Designing an antibody Fv against a HicA family toxin

The target, a bacterial addiction module toxin of the HicA family, presents a chemically mixed site. Across its strands, loops and flanking helices, isoleucines and valines lie beside arginines and acidic residues. A binder has to cover the nonpolar surface while finding partners for the charges and backbone groups it takes away from water.

Target sequence: MPRIPGVNHLDAVRALEKVGFRIIRQGKHIIMSDGVRQVALPRHNPIKAFTMGGIVQDAGLTVAEFRQLLSVRCQRHCVADRLVRRLD

Starting design: VH: QVQLVQSGAEVKKPGSSVKVSCKASGGTFRNYATHWVRQAPGQGLEWMGGILPKFGIEDYNQRFKGRVTITADESTSTAYMELSSLRSEDTAVYYCARESIRRREYPGFAYWGQGTLVTVSS VL: DIVMTQTPLSLSVTPGQPASISCRSSQSLVALNGNNLLHWYLQKPGQSPQLLIYFVSNRASGVPDRFSGSGSGTDFTLKISRVEAEDVGVYYCMQIVDETPTFGQGTKLEIK

This is the structural model for those sequences.
Amino acid sequence: MPRIPGVNHLDAVRALEKVGFRIIRQGKHIIMSDGVRQVALPRHNPIKAFTMGGIVQDAGLTVAEFRQLLSVRCQRHCVADRLVRRLD
Amino acid sequence: QVQLVQSGAEVKKPGSSVKVSCKASGGTFRNYATHWVRQAPGQGLEWMGGILPKFGIEDYNQRFKGRVTITADESTSTAYMELSSLRSEDTAVYYCARESIRRREYPGFAYWGQGTLVTVSS
Amino acid sequence: DIVMTQTPLSLSVTPGQPASISCRSSQSLVALNGNNLLHWYLQKPGQSPQLLIYFVSNRASGVPDRFSGSGSGTDFTLKISRVEAEDVGVYYCMQIVDETPTFGQGTKLEIK
């Protein structure tokens, strides 16, 4: 799995929401789904780099796509067409 | 459709343990969280814990002080809840429930088993 | 744990009349994404609970549009615009925003 260091769980939530994930429940893990895929985010920060890589893979994202989604300047419109279609 | 079938009613003595099963049909078992909720006679609902096999997640209500163990057997699509050191206050109907994540299925506990009465008496 | 307080605990309604059930939480139910993780269940007599409303205001499949939910933060309401005989049972709110999901005490709805 790729390693993506230095990611906080709130930032991961914000990034995943840009591609249609919603929070299903919060517990020790934050469970999110886009209706097709699901991910489990730990509540501790930073999320371990190996764990974050697995989450990105479970979300059906490349590392490059996820890094783009982490940017505060990236809104829905800054992502590839394939990702925008997932929002519908 | 998803159906949850639980094991039958049990009568137990204080200090013993009970293990209730919840067999799922329909859907992909490992993708769904299975939760356990109990209801004492004439009382409300109390969440006990849950398991999500896809991510190896087990969560427990700390009010049970480690007396609850929740497991899953993916090969039989069956979840289990074991409650140890039984007391008379543990007399209740025990439900399993499934959390849904899919677009056509709704979040929250969308599917429930029929319930299993566990009676704890001397 | 987050305490969920329902009022009233019992409600007797003439068929065709509205009903309203309050659910208040001891802490905010706002998730990290700004949504409120609050669901409503109905347990009809002799049955398992069934999901009625999810995420405050969304009706589950097969739930009539006379059921509606509203609220945010710590204050939530379930309304039935015109109560029917099939609506009898116990209504529960539930939060799933922290480590321990908790239910309200339940509101028993009966027909006068």

None of these binders has been made or assayed, and every structure and outcome is computed. Binder residues carry the prefix VH or VL, and residues without one belong to the target. Numbering runs sequentially along each chain. Each mutant is built from and compared with the reference, the best design so far.

Mutant 1. VH F55N is combined with VL A31N, VL I96Q and VL D98W. In the starting design, VH F55 in CDR-H2 lies across Q38, V39 and A40, while VL I96 rests against R25 and pairs with the backbone of Q26. The other two residues only graze the target. The result is a large predicted loss, with no reliable placement of the Fv. Removing the aromatic cover from the strand is a plausible cause, but the four mutations cannot be separated.

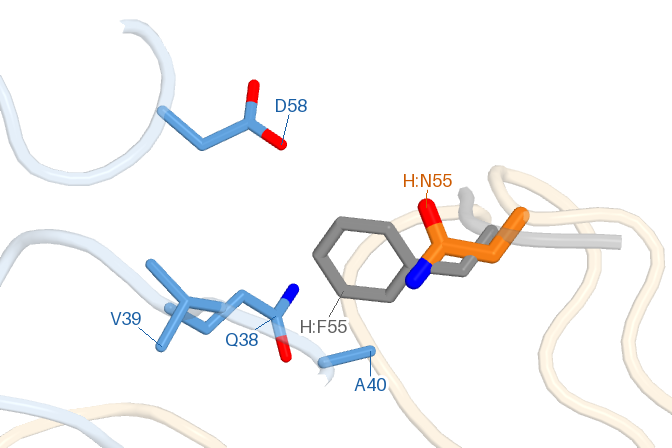
VH F55N laid onto the earlier design's pose, with the old side chain gray, the new one orange and target Q38, V39, A40 and D58 blue. Here and below, any dashes link polar atoms that lie close in one sampled model; a bond that most other predictions lack is treated as absent in the text.

Mutant 2. VH P107G removes a CDR-H3 proline that sits against R22 and I24. This brings a predicted gain, and the mutant becomes the reference. Glycine only brushes I24, but VH Y106 now packs against R22 and VL F55 against I24, while VH K54 leaves Q38. The smaller, more flexible residue probably lets its aromatic neighbours settle onto the strand.

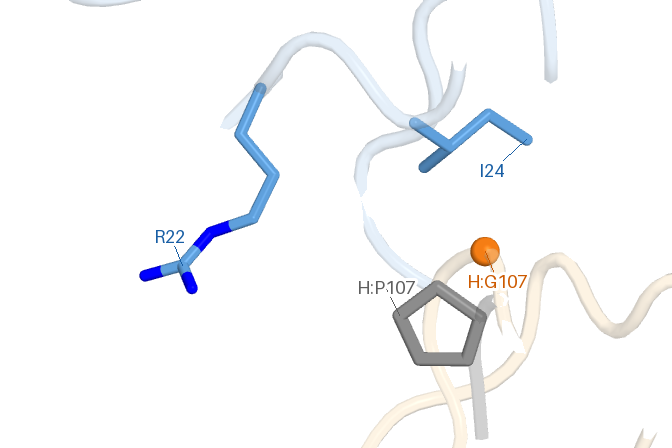
VH P107G beside target R22 and I24.

Mutant 3. VH F55R puts a long cation in place of the ring covering Q38, V39 and A40. A loss is predicted. The arginine reaches instead to D58 for a salt bridge and hydrogen bonds to the backbone of G54. Meanwhile VH N31 loses its hydrogen bond to Q38, and VH I101 lets go of S33. The new ion pair apparently does not repay the lost hold on these strands.

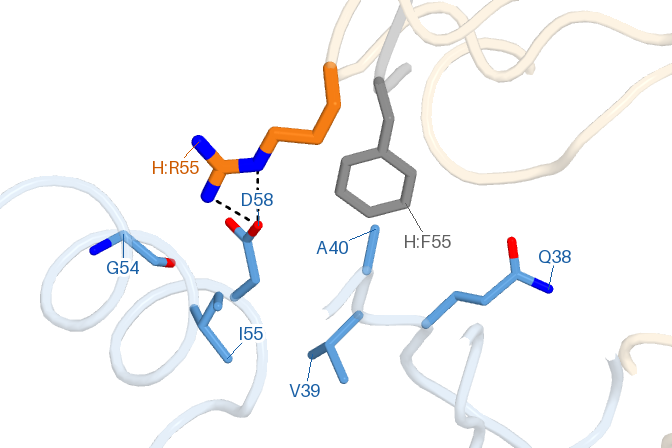
VH F55R with target Q38, V39, A40, G54 and D58.

Mutant 4. VL L32H changes a CDR-L1 leucine that touches Q26 and I30 and bonds to Q26 through its backbone. The outcome is a predicted loss. Histidine keeps the Q26 contacts, meets L10 and hydrogen bonds to R43, but no longer touches I30. A nonpolar side chain may suit the surface of I30 better than a polar ring does.

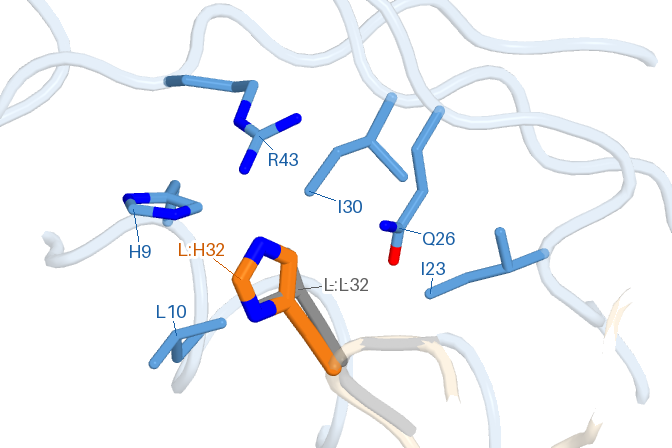
VL L32H among target L10, Q26, I30 and R43.

Mutant 5. VH S100L accompanies VL L32T, VL D98L and VL E99W. In the reference, VL L32 contacts Q26 and I30, VL E99 lies along G27 and K28, and the other two are at the fringe of the interface. The predicted loss is large, and no dependable complex emerges. Shortening the leucine or crowding the target loop with tryptophan could contribute, though neither is tested alone.

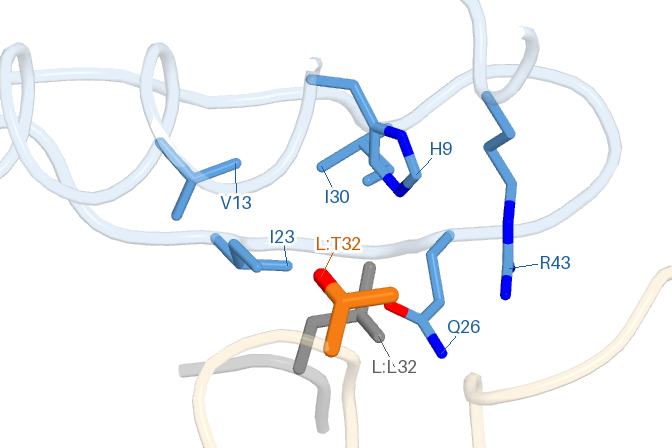
VL L32T with target I23, Q26, I30 and R43.

Mutant 6. VH G107F places a bulky ring where glycine just brushes I24. It gives a predicted loss. Phenylalanine packs against R22 and I24, as proline did, and VH Y106 loses its contact with R22, although other contacts form elsewhere. Both larger residues fare worse than glycine, which suggests that this space is better left to the tyrosine.

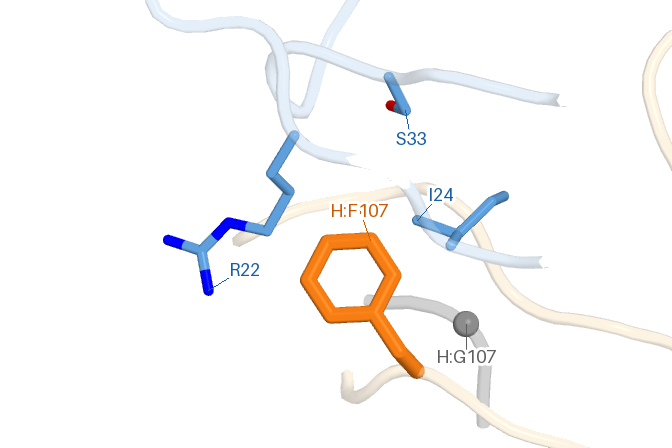
VH G107F near target R22, I24 and S33.

Mutant 7. VL L37H replaces the CDR-L1 leucine lying against R25 and Q26. A large predicted loss follows. Histidine touches I23 instead, and the disturbance reaches both chains: VL N33 stops packing against E17, VL F55 leaves I24, and VH I101 loses its hydrogen bond to S33. The leucine probably helps seat the target strand in a way that a flat, polar ring cannot.

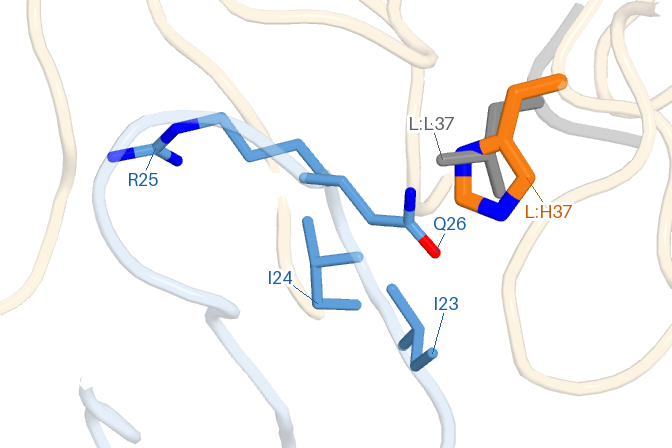
VL L37H alongside target I23, I24, R25 and Q26.

Mutant 8. VH I57S trims the CDR-H2 isoleucine that leans on H29. This single mutation causes a large predicted loss and leaves the binding arrangement uncertain. Serine is probably too short and polar to replace the nonpolar surface offered to the histidine ring.

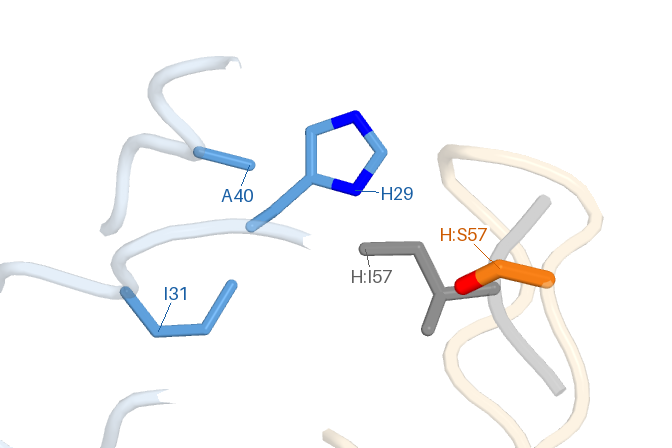
VH I57S with target H29, I31 and A40.

Mutant 9. VL N33D turns a CDR-L1 amide into a carboxylate. The asparagine hydrogen bonds to E17 and touches both E17 and I23. The mutation yields a predicted gain and is carried into the new reference. Aspartate hydrogen bonds to the backbone of I23, VL A31 and VL L37 close in on I23, and VH H35 meets R25, while some packing at Q26 and K28 is lost. Anchoring to the backbone seems to outweigh the cost of placing an acid near E17.

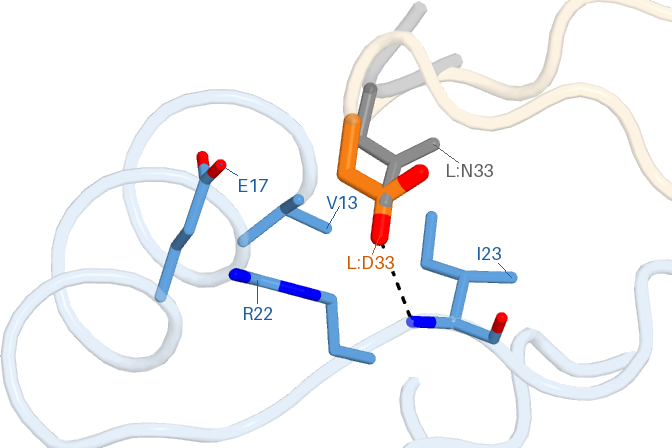
VL N33D near target V13, E17, R22 and I23.

Mutant 10. VH R102W alters a CDR-H3 arginine that scarcely reaches G35. Predicted binding is essentially unchanged, so the reference stays. Tryptophan finds V36, but this peripheral contact appears to add little.

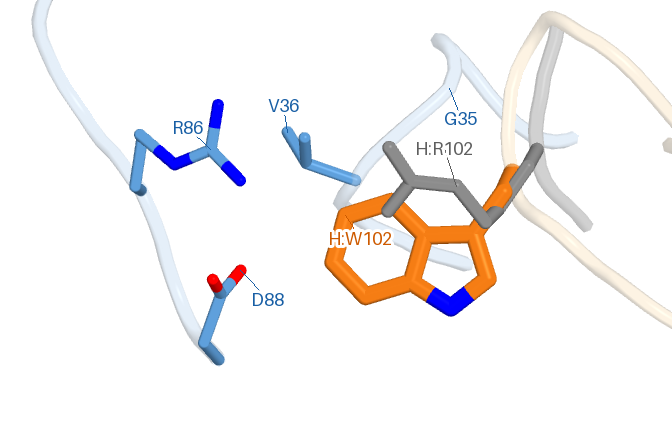
VH R102W beside target G35 and V36.

Mutant 11. VL D98S removes a CDR-L3 charge that skims Q26 and G27. Neither gain nor loss is predicted, and the mutation is not kept. Serine still skims Q26, suggesting that the aspartate contributes little.

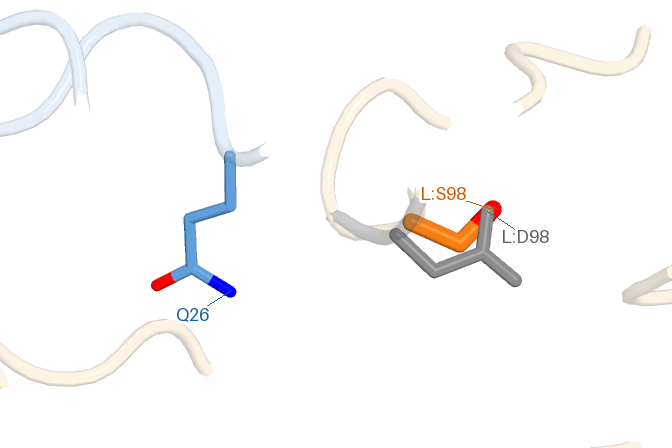
VL D98S next to target Q26.

Mutant 12. VH R102D reverses the charge of the arginine that grazes G35. The prediction is about level with the reference, which is retained. Aspartate makes the same glancing contact. With basic, aromatic and acidic residues all faring alike, this position seems to lie outside the working interface.

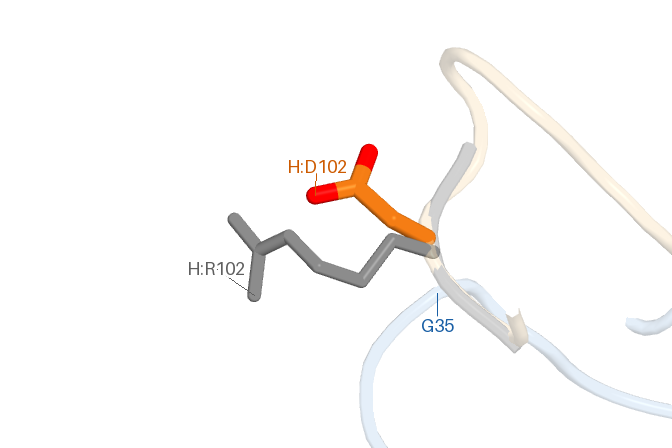
VH R102D next to target G35.

Mutant 13. VL D33T exchanges the aspartate that touches I23 and bonds to its backbone. Here there is a predicted loss. Threonine packs against E17 and I23 without that bond. VL N35 bonds to the I23 backbone instead, but VH H35 leaves R25 and VL I96 loses its backbone pairing with Q26. The short, branched side chain may hold the strand in a less favorable position.

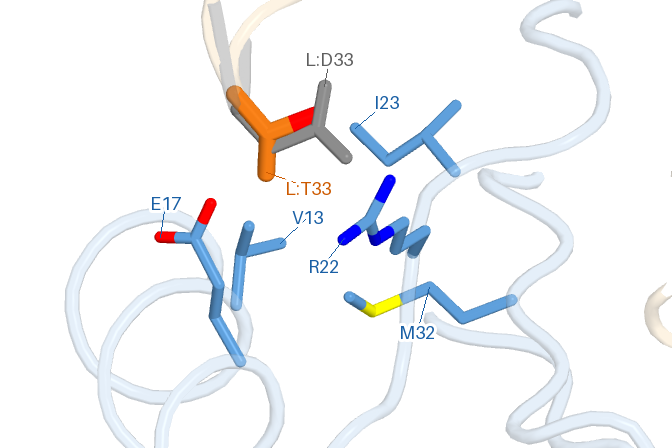
VL D33T with target V13, E17, R22 and I23.

Mutant 14. VH Y106K joins VL D33Y, VL F55I and VL I96L. VH Y106 spreads over R22, I24 and S33 through G35, VL D33 bonds to I23, VL F55 touches I24, and VL I96 contacts R25 and Q26. Together the mutations produce a large predicted loss. The lysine retains only I24, and VL Y33 turns toward L10, V13 and R14. VL I55 makes no lasting contact, while VL L96 preserves the old ones. Losing the broad tyrosine contact and the I23 anchor is the likeliest explanation, although neither is isolated here.

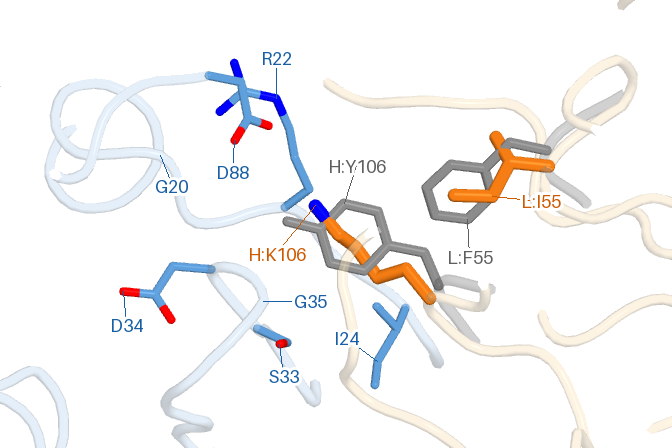
VH Y106K and VL F55I with target R22, I24, S33, D34 and G35.

Mutant 15. VL F55I in CDR-L2 comes with VL I96K, VL T100P and VL P101Y in CDR-L3. VL F55 touches I24, VL I96 contacts R25 and Q26, and the other two have no persistent contact. The combination gives a predicted gain and becomes the reference. VL Y101 packs against R25 and Q26 and hydrogen bonds to the Q26 backbone. VL K96 keeps the isoleucine's contacts despite bringing a positive charge near R25, while VL I55 and VL P100 have no steady hold on the target. Elsewhere, VH Y106 adds a bond to the R22 backbone and VH I101 loses its packing against S33. The new tyrosine is an attractive explanation, but the credit belongs to the set.

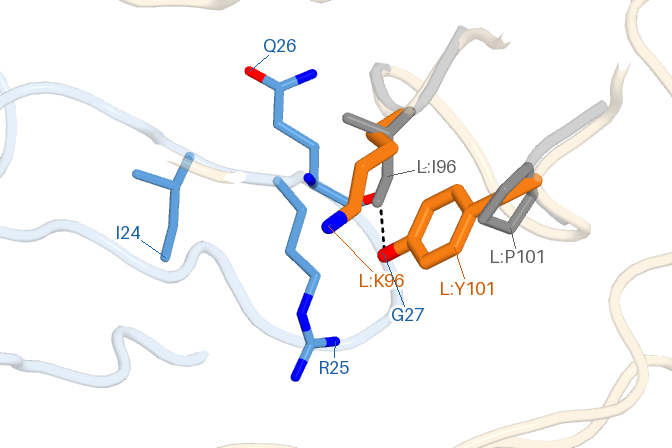
VL I96K and VL P101Y with target I24, R25, Q26 and G27.

Mutant 16. VL K96D reverses the charge of the lysine that lies against R25 and pairs with the Q26 backbone. The change brings a predicted loss. Aspartate keeps both contacts but forms no salt bridge with R25. VH D59 loses its own bridge to that arginine, and VH R103 loses a bond to the D34 backbone. R25 already has VH D59 and VH E99 as partners in the reference, so another acid may upset an arrangement that is already satisfied.

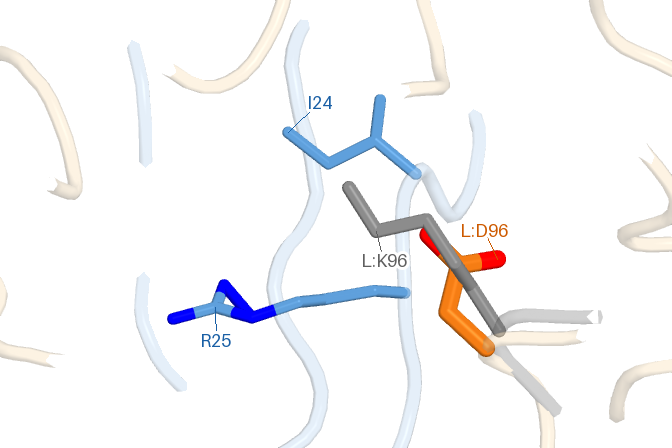
VL K96D beside target I24 and R25.

The best design overall is mutant 15, a large predicted gain over the start, with a confidently modelled interface. It carries VH P107G together with VL N33D, VL F55I, VL I96K, VL T100P and VL P101Y.

Final design: VH: QVQLVQSGAEVKKPGSSVKVSCKASGGTFRNYATHWVRQAPGQGLEWMGGILPKFGIEDYNQRFKGRVTITADESTSTAYMELSSLRSEDTAVYYCARESIRRREYGGFAYWGQGTLVTVSS VL: DIVMTQTPLSLSVTPGQPASISCRSSQSLVALDGNNLLHWYLQKPGQSPQLLIYIVSNRASGVPDRFSGSGSGTDFTLKISRVEAEDVGVYYCMQKVDEPYTFGQGTKLEIK

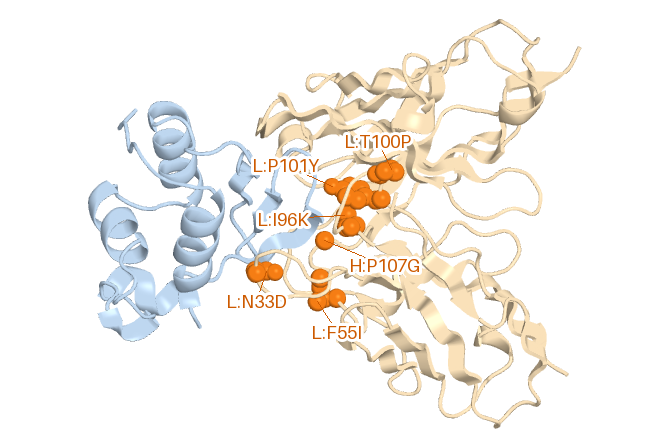
The whole final complex, with the target pale blue, the binder pale orange and side chains that differ from the start as orange spheres.

The predictions favor a binder that grips the target from R22 to Q26 by its backbone as well as its side chains. Aspartate at VL 33 bonds to the backbone of I23, and tyrosines at VH 106 and VL 101 combine broad packing with hydrogen bonds to the backbone, though neither tyrosine is tested alone. Glycine at VH 107 appears to leave the necessary room. Q26 is also held by the backbones of VL 32, VL 96 and VL 97, while acids at VH 59 and VH 99 pair with R25.

Around this core, the predictions favor nonpolar side chains: phenylalanine at VH 55 over Q38 to A40, isoleucine at VH 57 against H29, and leucines at VL 32 and VL 37 against I30 and R25 respectively. VH 102 and VL 98 tolerate the single mutations tried. The predictions argue against bulk at VH 107, an extra acid at VL 96, and polar replacements for the nonpolar contacts, even those that offer a new hydrogen bond or salt bridge.